A helical minibinder against LptC

The target was the LPS export ABC transporter periplasmic protein LptC from a Flavobacteriales bacterium: MKYIIPLLAVVIMVSGCSNNYVLKQSTINEYQLSFEDINGIQFYNSHDIVLTNYEEVKSDKSTSKGNLNVNFDKQVDQVIIKANTKGRIIKDLGENKYAVSFEPDNTKQLVFGRRAKDDVFHLQAIEWKNGRGKVQYGDKVYFTHAGADECSLRFNLNRRFKENRKTHVAKGNKVK

The starting design was a 64-residue minibinder: NNIERLRRFLARMSKKERLDALGFFLWYHEEQLEEVGGADPSIRRQIEELIAAIKQMIEEVKNQ

Here is the predicted structure of the unmutated complex.
């Protein structure tokens, strides 16, 4: 934990004068980003996303009447989206949620949604339990690693935008 | 014995990998417990025993 925290903090502090952003609703509002704008931004996941399916374990449980037999050595199906993988927001799902694709196959997508606590868009799941999520990915259901809900989306705003923000500095109202 | 099978499966994993696998199997079997309900008391009891063992293994690994 110590080495992860200092690394993340150093990246944030060093980038404090740069154009690296984490996707927040306030960022979308401040720069008046349409969905077309957002769809054109290159995003990167902030943390590894590891999705695991243990289908063969499930099937072996029901084979012995009166005796539970679990076969733990069946082959697992795993998807790994390493930190800083290129991602694209491909659909506005409403309710402050977006579908994000990290692969050319757009049927393979993950949902990121706004977390009220920090206004940041985080990986969403159908259900969360003990920090692990259940997600649909393509035609299968997978389970995330612990802490996957901390994954957010990073991007570089300056590469995409001339100043799009309308700023009005009030000159004051003098009384004579 | 399901507990012994699980221990063999985990034996070559790092601490982090073991905790991740145990967390998944805990969730998986808790769902199976709900699905079984009261329909098969023998199977339900065996799932409960496995869940208890997994919880204990998680604590053991955390203390390594």
């Amino acid at each position: 934990m110590k080495y992860i925290i200092p690394l993340l903090a150093v990246v944030i502090m060093v980038s404090g004068c740069s154009n690296n952003y984490v996707l927040k609703q306030s960022t979308i509002n401040e720069y008046q980003l349409s969905f077309e704008d957002i769809n054109g931004i290159q995003f990167y996941n902030s943390h590894d996303i590891v999705l695991t399916n243990y289908e063969e374990v499930k099937s072996d449980k029901s084979t012995s009447k009166g005796n539970l037999n679990v076969n733990f050595d069946k082959q697992v199906d795993q998807v790994i989206i390493k930190a800083n993988t290129k991602g694209r927001i491909i659909k506005d799902l409403g309710e402050n949620k977006y579908a994000v694709s990290f692969e050319p196959d757009n049927t393979k997508q993950l949902v990121f949604g706004r977390r009220a606590k920090d206004d940041v868009f985080h990986l969403q799941a159908i259900e969360w339990k003990n920090g692990r999520g259940k997600v649909q990915y393509g035609d299968k259901v997978y389970f995330t690693h612990a802490g996957a809900d901390e994954c957010s989306l990073r991007f570089n705003l300056n590469r995409r935008f001339k100043e799009n923000r309308k700023t009005h500095v009030a000159k004051g109202n003098k009384v004579k | 014995n399901n507990i012994e099978r699980l221990r063999r499966f985990l034996a070559r994993m790092s601490k982090k990998e073991r905790l991740d696998a145990l967390g998944f199997f805990l969730w998986y079997h808790e769902e199976q417990l709900e699905e079984v309900g009261g329909a098969d008391p023998s199977i339900r009891r065996q799932i409960e025993e496995l869940i208890a063992a997994i919880k204990q293994m998680i604590e053991e690994v955390k203390n390594q």

The site lay mostly on the target's strands. The binder's first helix met target Val70 and Phe72, and its third met target Gly66 to Leu68. Its second helix covered target Tyr54 and Phe143 and reached the target's basic Lys129, Arg132 and Lys134. All structures and binding effects here were computed and would need confirming by experiment.

The model indicated that changing binder Arg5 to Phe, Phe24 to Tyr and Gln46 to Met weakened the interface. Arg5 had hydrogen-bonded to target Asn69, and Gln46 to the backbone of target Gly66 and Leu68. Their replacements lacked hydrogen-bond donors, although without a reliable structure this explanation remained an inference.

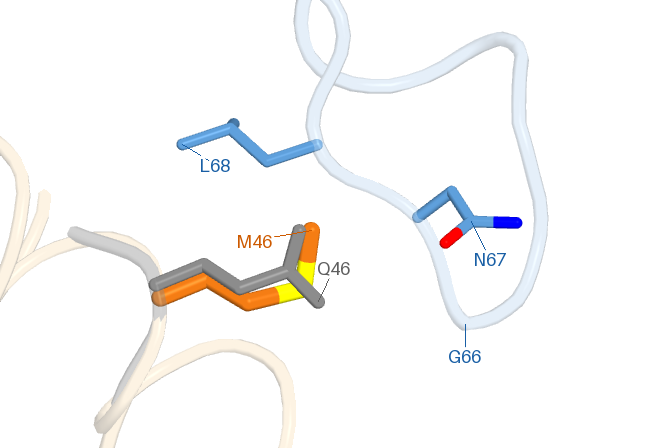
Gln46 to Met is overlaid on the earlier pose by target Gly66 to Leu68, with the old side chain gray, the new orange and the target blue. Only one of the repeated predictions is pictured each time, with dashes for its possible hydrogen bonds; some don't hold up in repeat predictions, and the text doesn't count them.

With Phe25 to Met, Ile43 to His and Ile47 to Ala, the binder's hold was predicted to loosen. Phe25 had rested against target Tyr54, Val57 and Phe72, and both isoleucines against target Leu68. The design could not be placed with confidence, but probably lost nonpolar contact in both regions.

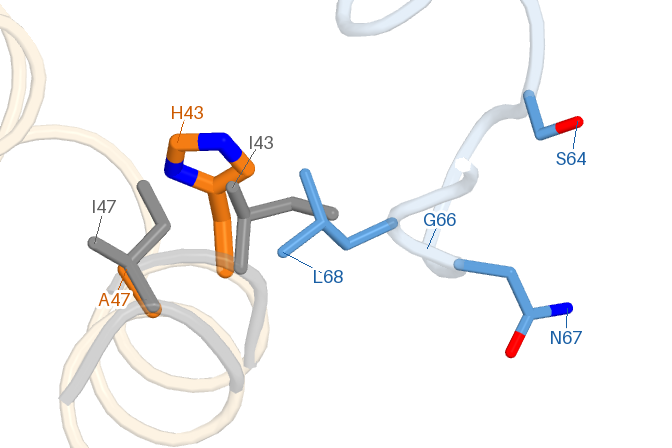
Ile43 to His and Ile47 to Ala are overlaid on the earlier pose near target Gly66 to Leu68.

Arg5 to Met, Phe9 to Val and Trp27 to Gln gave a looser predicted binder than the running best. Trp27 had spread across target Lys129, Arg132, Phe143 and their neighbors, a surface glutamine could hardly cover. The other substitutions altered partners of target Phe72, and the uncertain structure left the cause open.

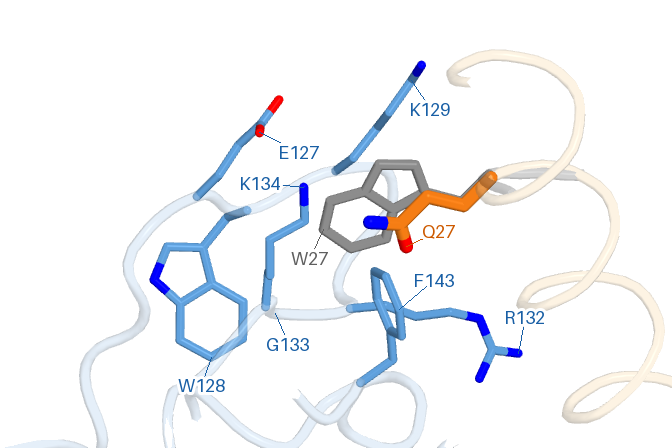
Trp27 to Gln is overlaid on the earlier pose by target Lys129, Arg132 and Phe143.

The computed verdict on Asn2 to Ser and Gln46 to Lys was reduced binding. Both original amides had hydrogen-bonded to the target backbone, Asn2 at Leu68 and Val70. No dependable arrangement emerged, but serine may have been too short, and lysine could not accept a hydrogen bond.

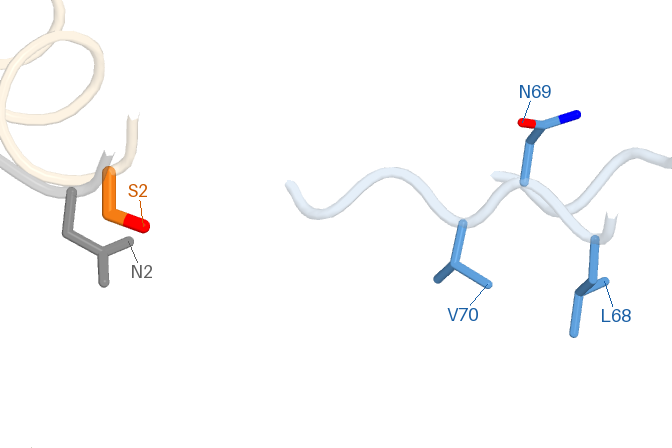
Asn2 to Ser appears beside target Leu68, Asn69 and Val70.

Phe9 to Leu and Gln46 to Met made the modelled binder less sticky toward the target. The design, whose placement was uncertain, gave up a ring against target Phe72 and Asp73 as well as the backbone-binding amide. Either loss could have mattered.

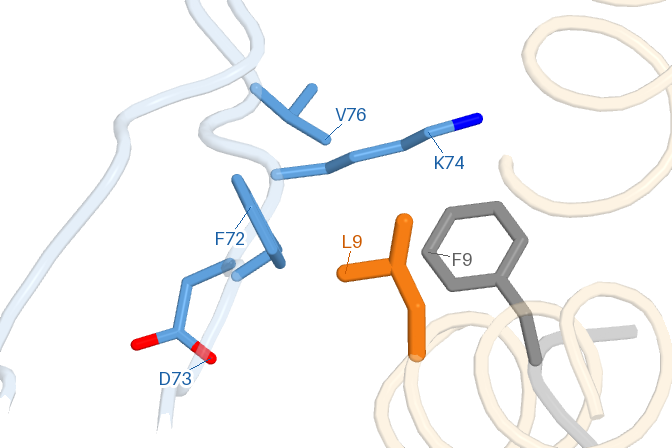
Phe9 to Leu appears with target Phe72, Asp73 and Lys74.

According to the model, Phe25 to Tyr and Trp27 to Asp weakened the interface. The first added a hydroxyl to a largely nonpolar contact, and the second put an acid where tryptophan had touched target Glu127. Both were plausible costs, though no trustworthy structure showed them.

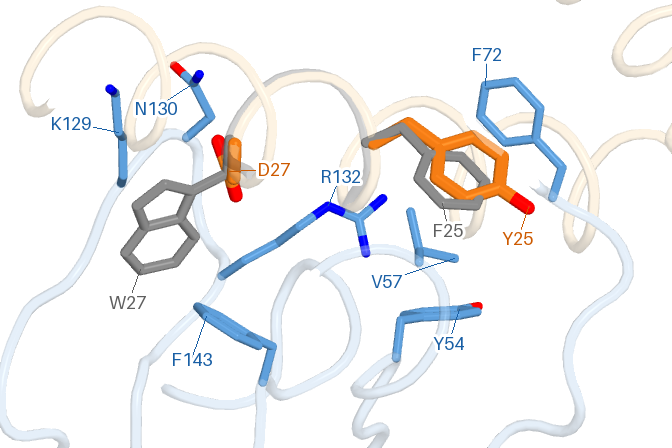
Phe25 to Tyr and Trp27 to Asp are overlaid on the earlier pose near target Tyr54, Phe72 and Arg132.

Once Phe24 to Glu, Gln46 to Met and Ile47 to Arg were present, the hold was expected to loosen. Phe24 had lain against target Tyr54 and Phe143, and Ile47 against target Leu68. The new geometry was unresolved, but burying charges at these surfaces would probably have been costly.

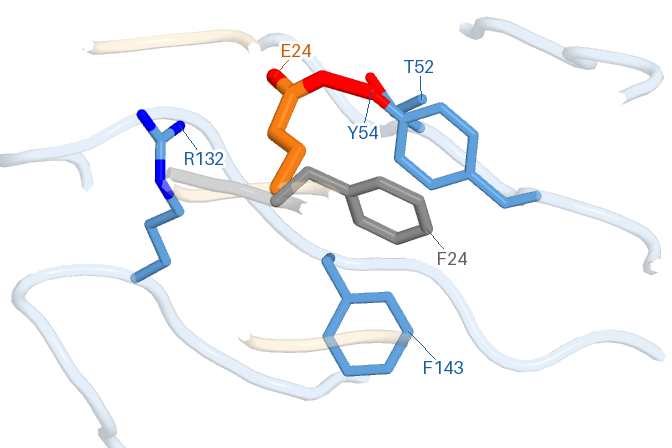
Phe24 to Glu appears with target Tyr54, Arg132 and Phe143.

The design with Leu6 to Asp, Phe9 to Asp and Phe24 to Trp was predicted to bind more loosely than the running best. Leu6 and Phe9 had both covered target Phe72, a role ill suited to small acids. With no reliable placement, the larger ring's effect could not be judged.

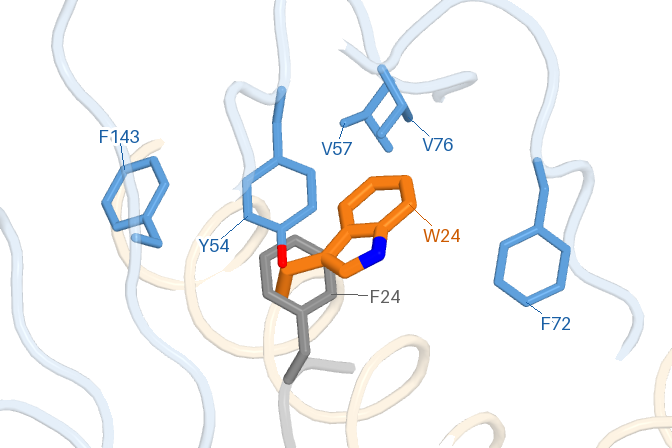
Phe24 to Trp appears among target Tyr54, Phe72 and Phe143.

For Arg5 to Met, Glu30 to Met and Ser42 to Pro, the computed verdict was reduced binding. The original residues had supplied, respectively, a hydrogen bond to target Asn69, a salt bridge to target Lys129 and a hydrogen bond to the backbone of target Gly66. Losing these polar groups was a likely cause, although the new contacts were uncertain.

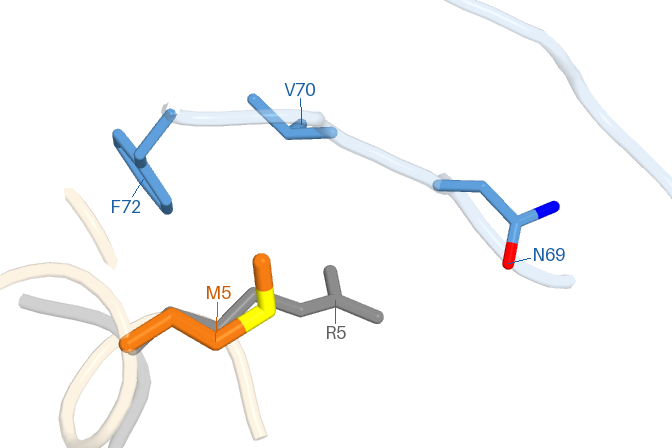
Arg5 to Met appears beside target Asn69, Val70 and Phe72.

Glu31 to Leu and Ile43 to Phe lowered the binder's predicted stickiness. Leucine could not keep the salt bridge to target Lys134, and phenylalanine may have fitted poorly against target Gly66 to Leu68. No convincing complex emerged, and the starting design remained the running best.

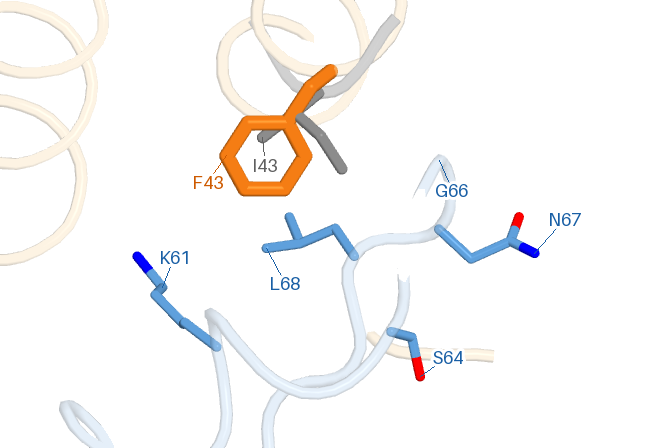
Ile43 to Phe is overlaid on the earlier pose by target Gly66 to Leu68.

The model indicated that Phe24 to Gln and His29 to Phe strengthened the interface. Gln24 kept contact with target Tyr54 and Phe143. Where His29 had only grazed the target, Phe29 settled against its Val57, Val70 and Phe72, and binder Arg5 gained a hydrogen bond to the Val70 backbone. Better filling of this nonpolar patch plausibly helped, though neither substitution was tested alone. Both were carried forward.

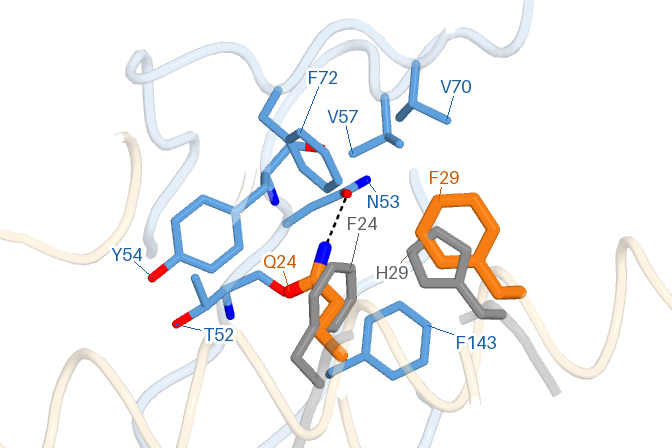
Phe24 to Gln and His29 to Phe appear with target Tyr54, Val57, Val70, Phe72 and Phe143.

With Trp27 to Glu and Ile43 to Ala, the hold was predicted to loosen greatly. The design had no dependable placement, but it shrank two side chains with broad contacts, one around target Glu127 to Lys134 and the other around target Gly66 to Leu68. Lost surface probably contributed.

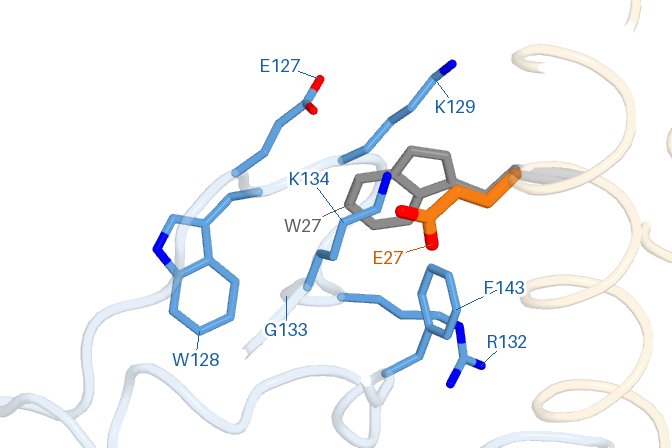
Trp27 to Glu is overlaid on the earlier pose by target Glu127, Lys129 and Arg132.

Phe9 to Trp, Gly23 to Ile, Glu31 to Tyr and Ile43 to Ala gave a far looser predicted binder than the running best. They added bulk near target Phe72 and Arg132, removed the acid paired with target Lys134 and shortened a partner of target Leu68. The structure was too uncertain to favor any one explanation.

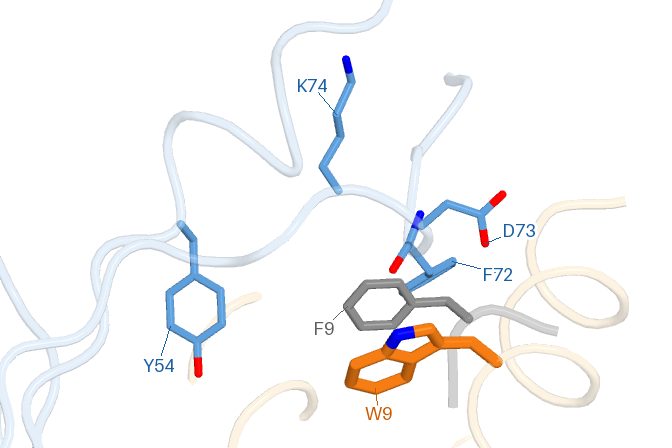
Phe9 to Trp appears with target Tyr54 and Phe72 to Lys74.

The computed verdict on Lys16 to Phe, Glu17 to Gln, Asp20 to Asn and Ala39 to Ser was improved binding. Lys16 had made no lasting contact, whereas Phe16 lay against target Val50 and His145. At position 20, a salt bridge to target Arg132 became a hydrogen bond, and Asn20 also met His145. Position 17 still only brushed target Tyr54 and position 39 had no steady partner, so the extended interface seemed the likelier cause. All four substitutions entered the running best.

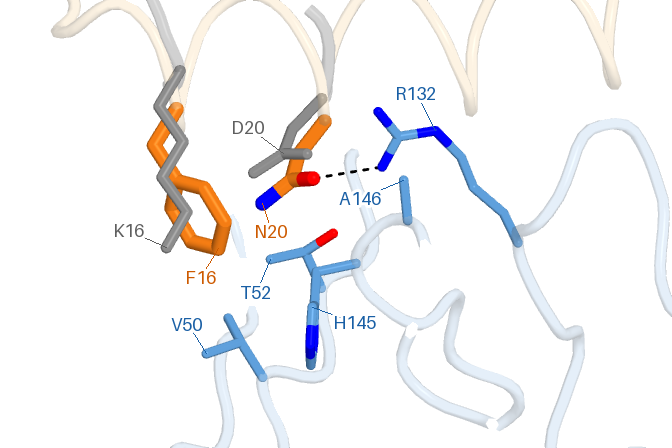
Lys16 to Phe and Asp20 to Asn appear with target Val50, Arg132 and His145.

Asn2 to Phe, Arg12 to Ala, Phe25 to Val and Gln46 to Tyr made the modelled binder far less sticky. Arg12 had lacked a steady partner, so suspicion fell on the loss of the backbone-binding amides and of the ring against target Tyr54 and Phe72. No reliable structure was available to confirm this.

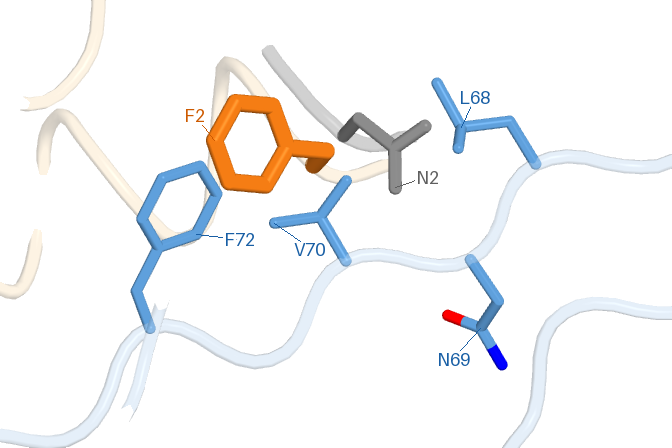
Asn2 to Phe is overlaid on the earlier pose near target Leu68 to Val70.

In the model, Asn1 to Ser and Ile47 to Leu left the interface about as strong as before. Position 1 had no lasting contact in either form. Leu47 leaned on target Leu68, which Ile47 had by then only skimmed, but this brought no evident benefit, and neither substitution was kept.

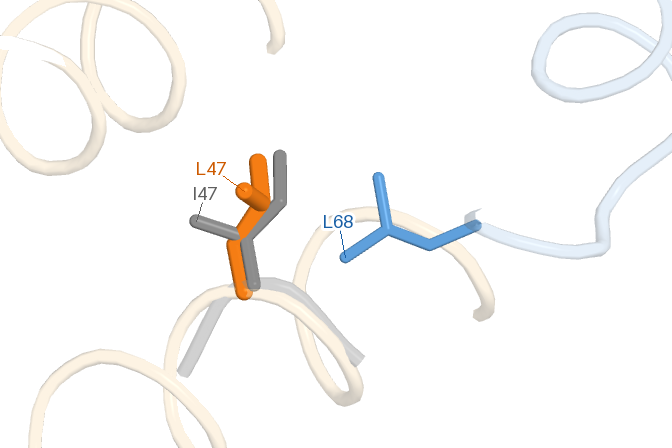
Ile47 to Leu appears beside target Leu68.

With Ser14 to Asn, Tyr28 to Asn and Gln32 to Asp, the hold was predicted to tighten greatly. Gln32 had lacked a steady partner in the running best, whereas Asp32 formed a salt bridge with target Lys58, despite lying near target Glu56. Asn28 gave up the tyrosine's contact with target Val57, and position 14 stayed unengaged. Binder Phe25 exchanged target Val57 for Glu56, and binder Phe29 gained contact with Lys58. The smaller residue at 28 may have let the helix settle around the new charge pair, but the effects were not separated. All three substitutions were kept.

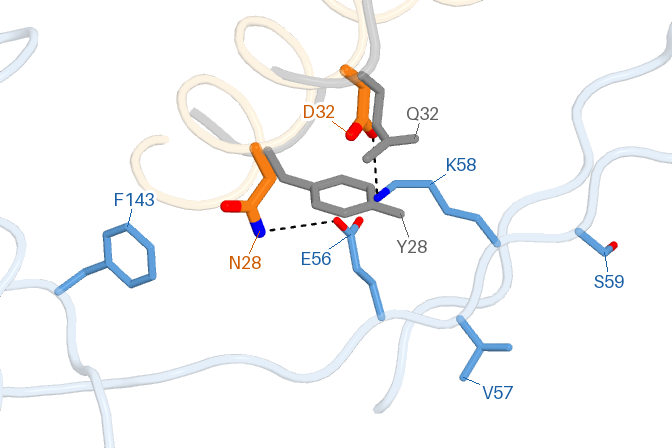
Tyr28 to Asn and Gln32 to Asp appear with target Glu56, Val57 and Lys58.

This design was the best overall, with a confidently modelled interface and far better predicted binding than the start: NNIERLRRFLARMNKFQRLNALGQFLWNFEEDLEEVGGSDPSIRRQIEELIAAIKQMIEEVKNQ

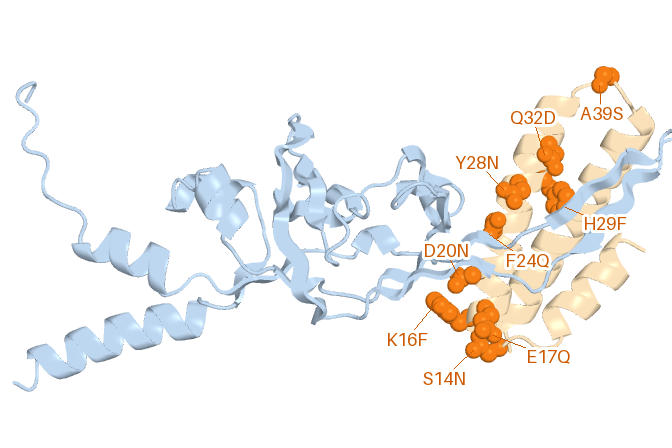
The final complex shows the target in pale blue, the binder in pale orange and side chains that differ from the start as orange spheres.

The predictions favored a binder with aromatic contacts along the site: Phe9, Phe25 and Phe29 around target Phe72, Phe16 against target Val50 and His145, and Trp27 across target Lys129, Arg132 and Phe143. Binder Leu6 and Ile43 added aliphatic cover for target Phe72 and Leu68, respectively.

Around these, the favored design placed amides and acids. Binder Asn2 and Gln46 hydrogen-bonded to the target backbone, Asn20 to target Arg132, and Gln24, in the final complex, to target Asn53 and the backbone of Tyr54. Binder Glu31 and Asp32 paired with target Lys134 and Lys58, with the small binder Asn28 nearby, while binder Arg5 hydrogen-bonded to target Asn69.

The predictions disfavored designs that shrank binder Phe9, Phe25, Trp27 or Ile43, put charges on the nonpolar contacts, or replaced Asn2, Arg5 or Gln46. Because every design combined substitutions, these preferences applied more securely to the combinations than to any single residue.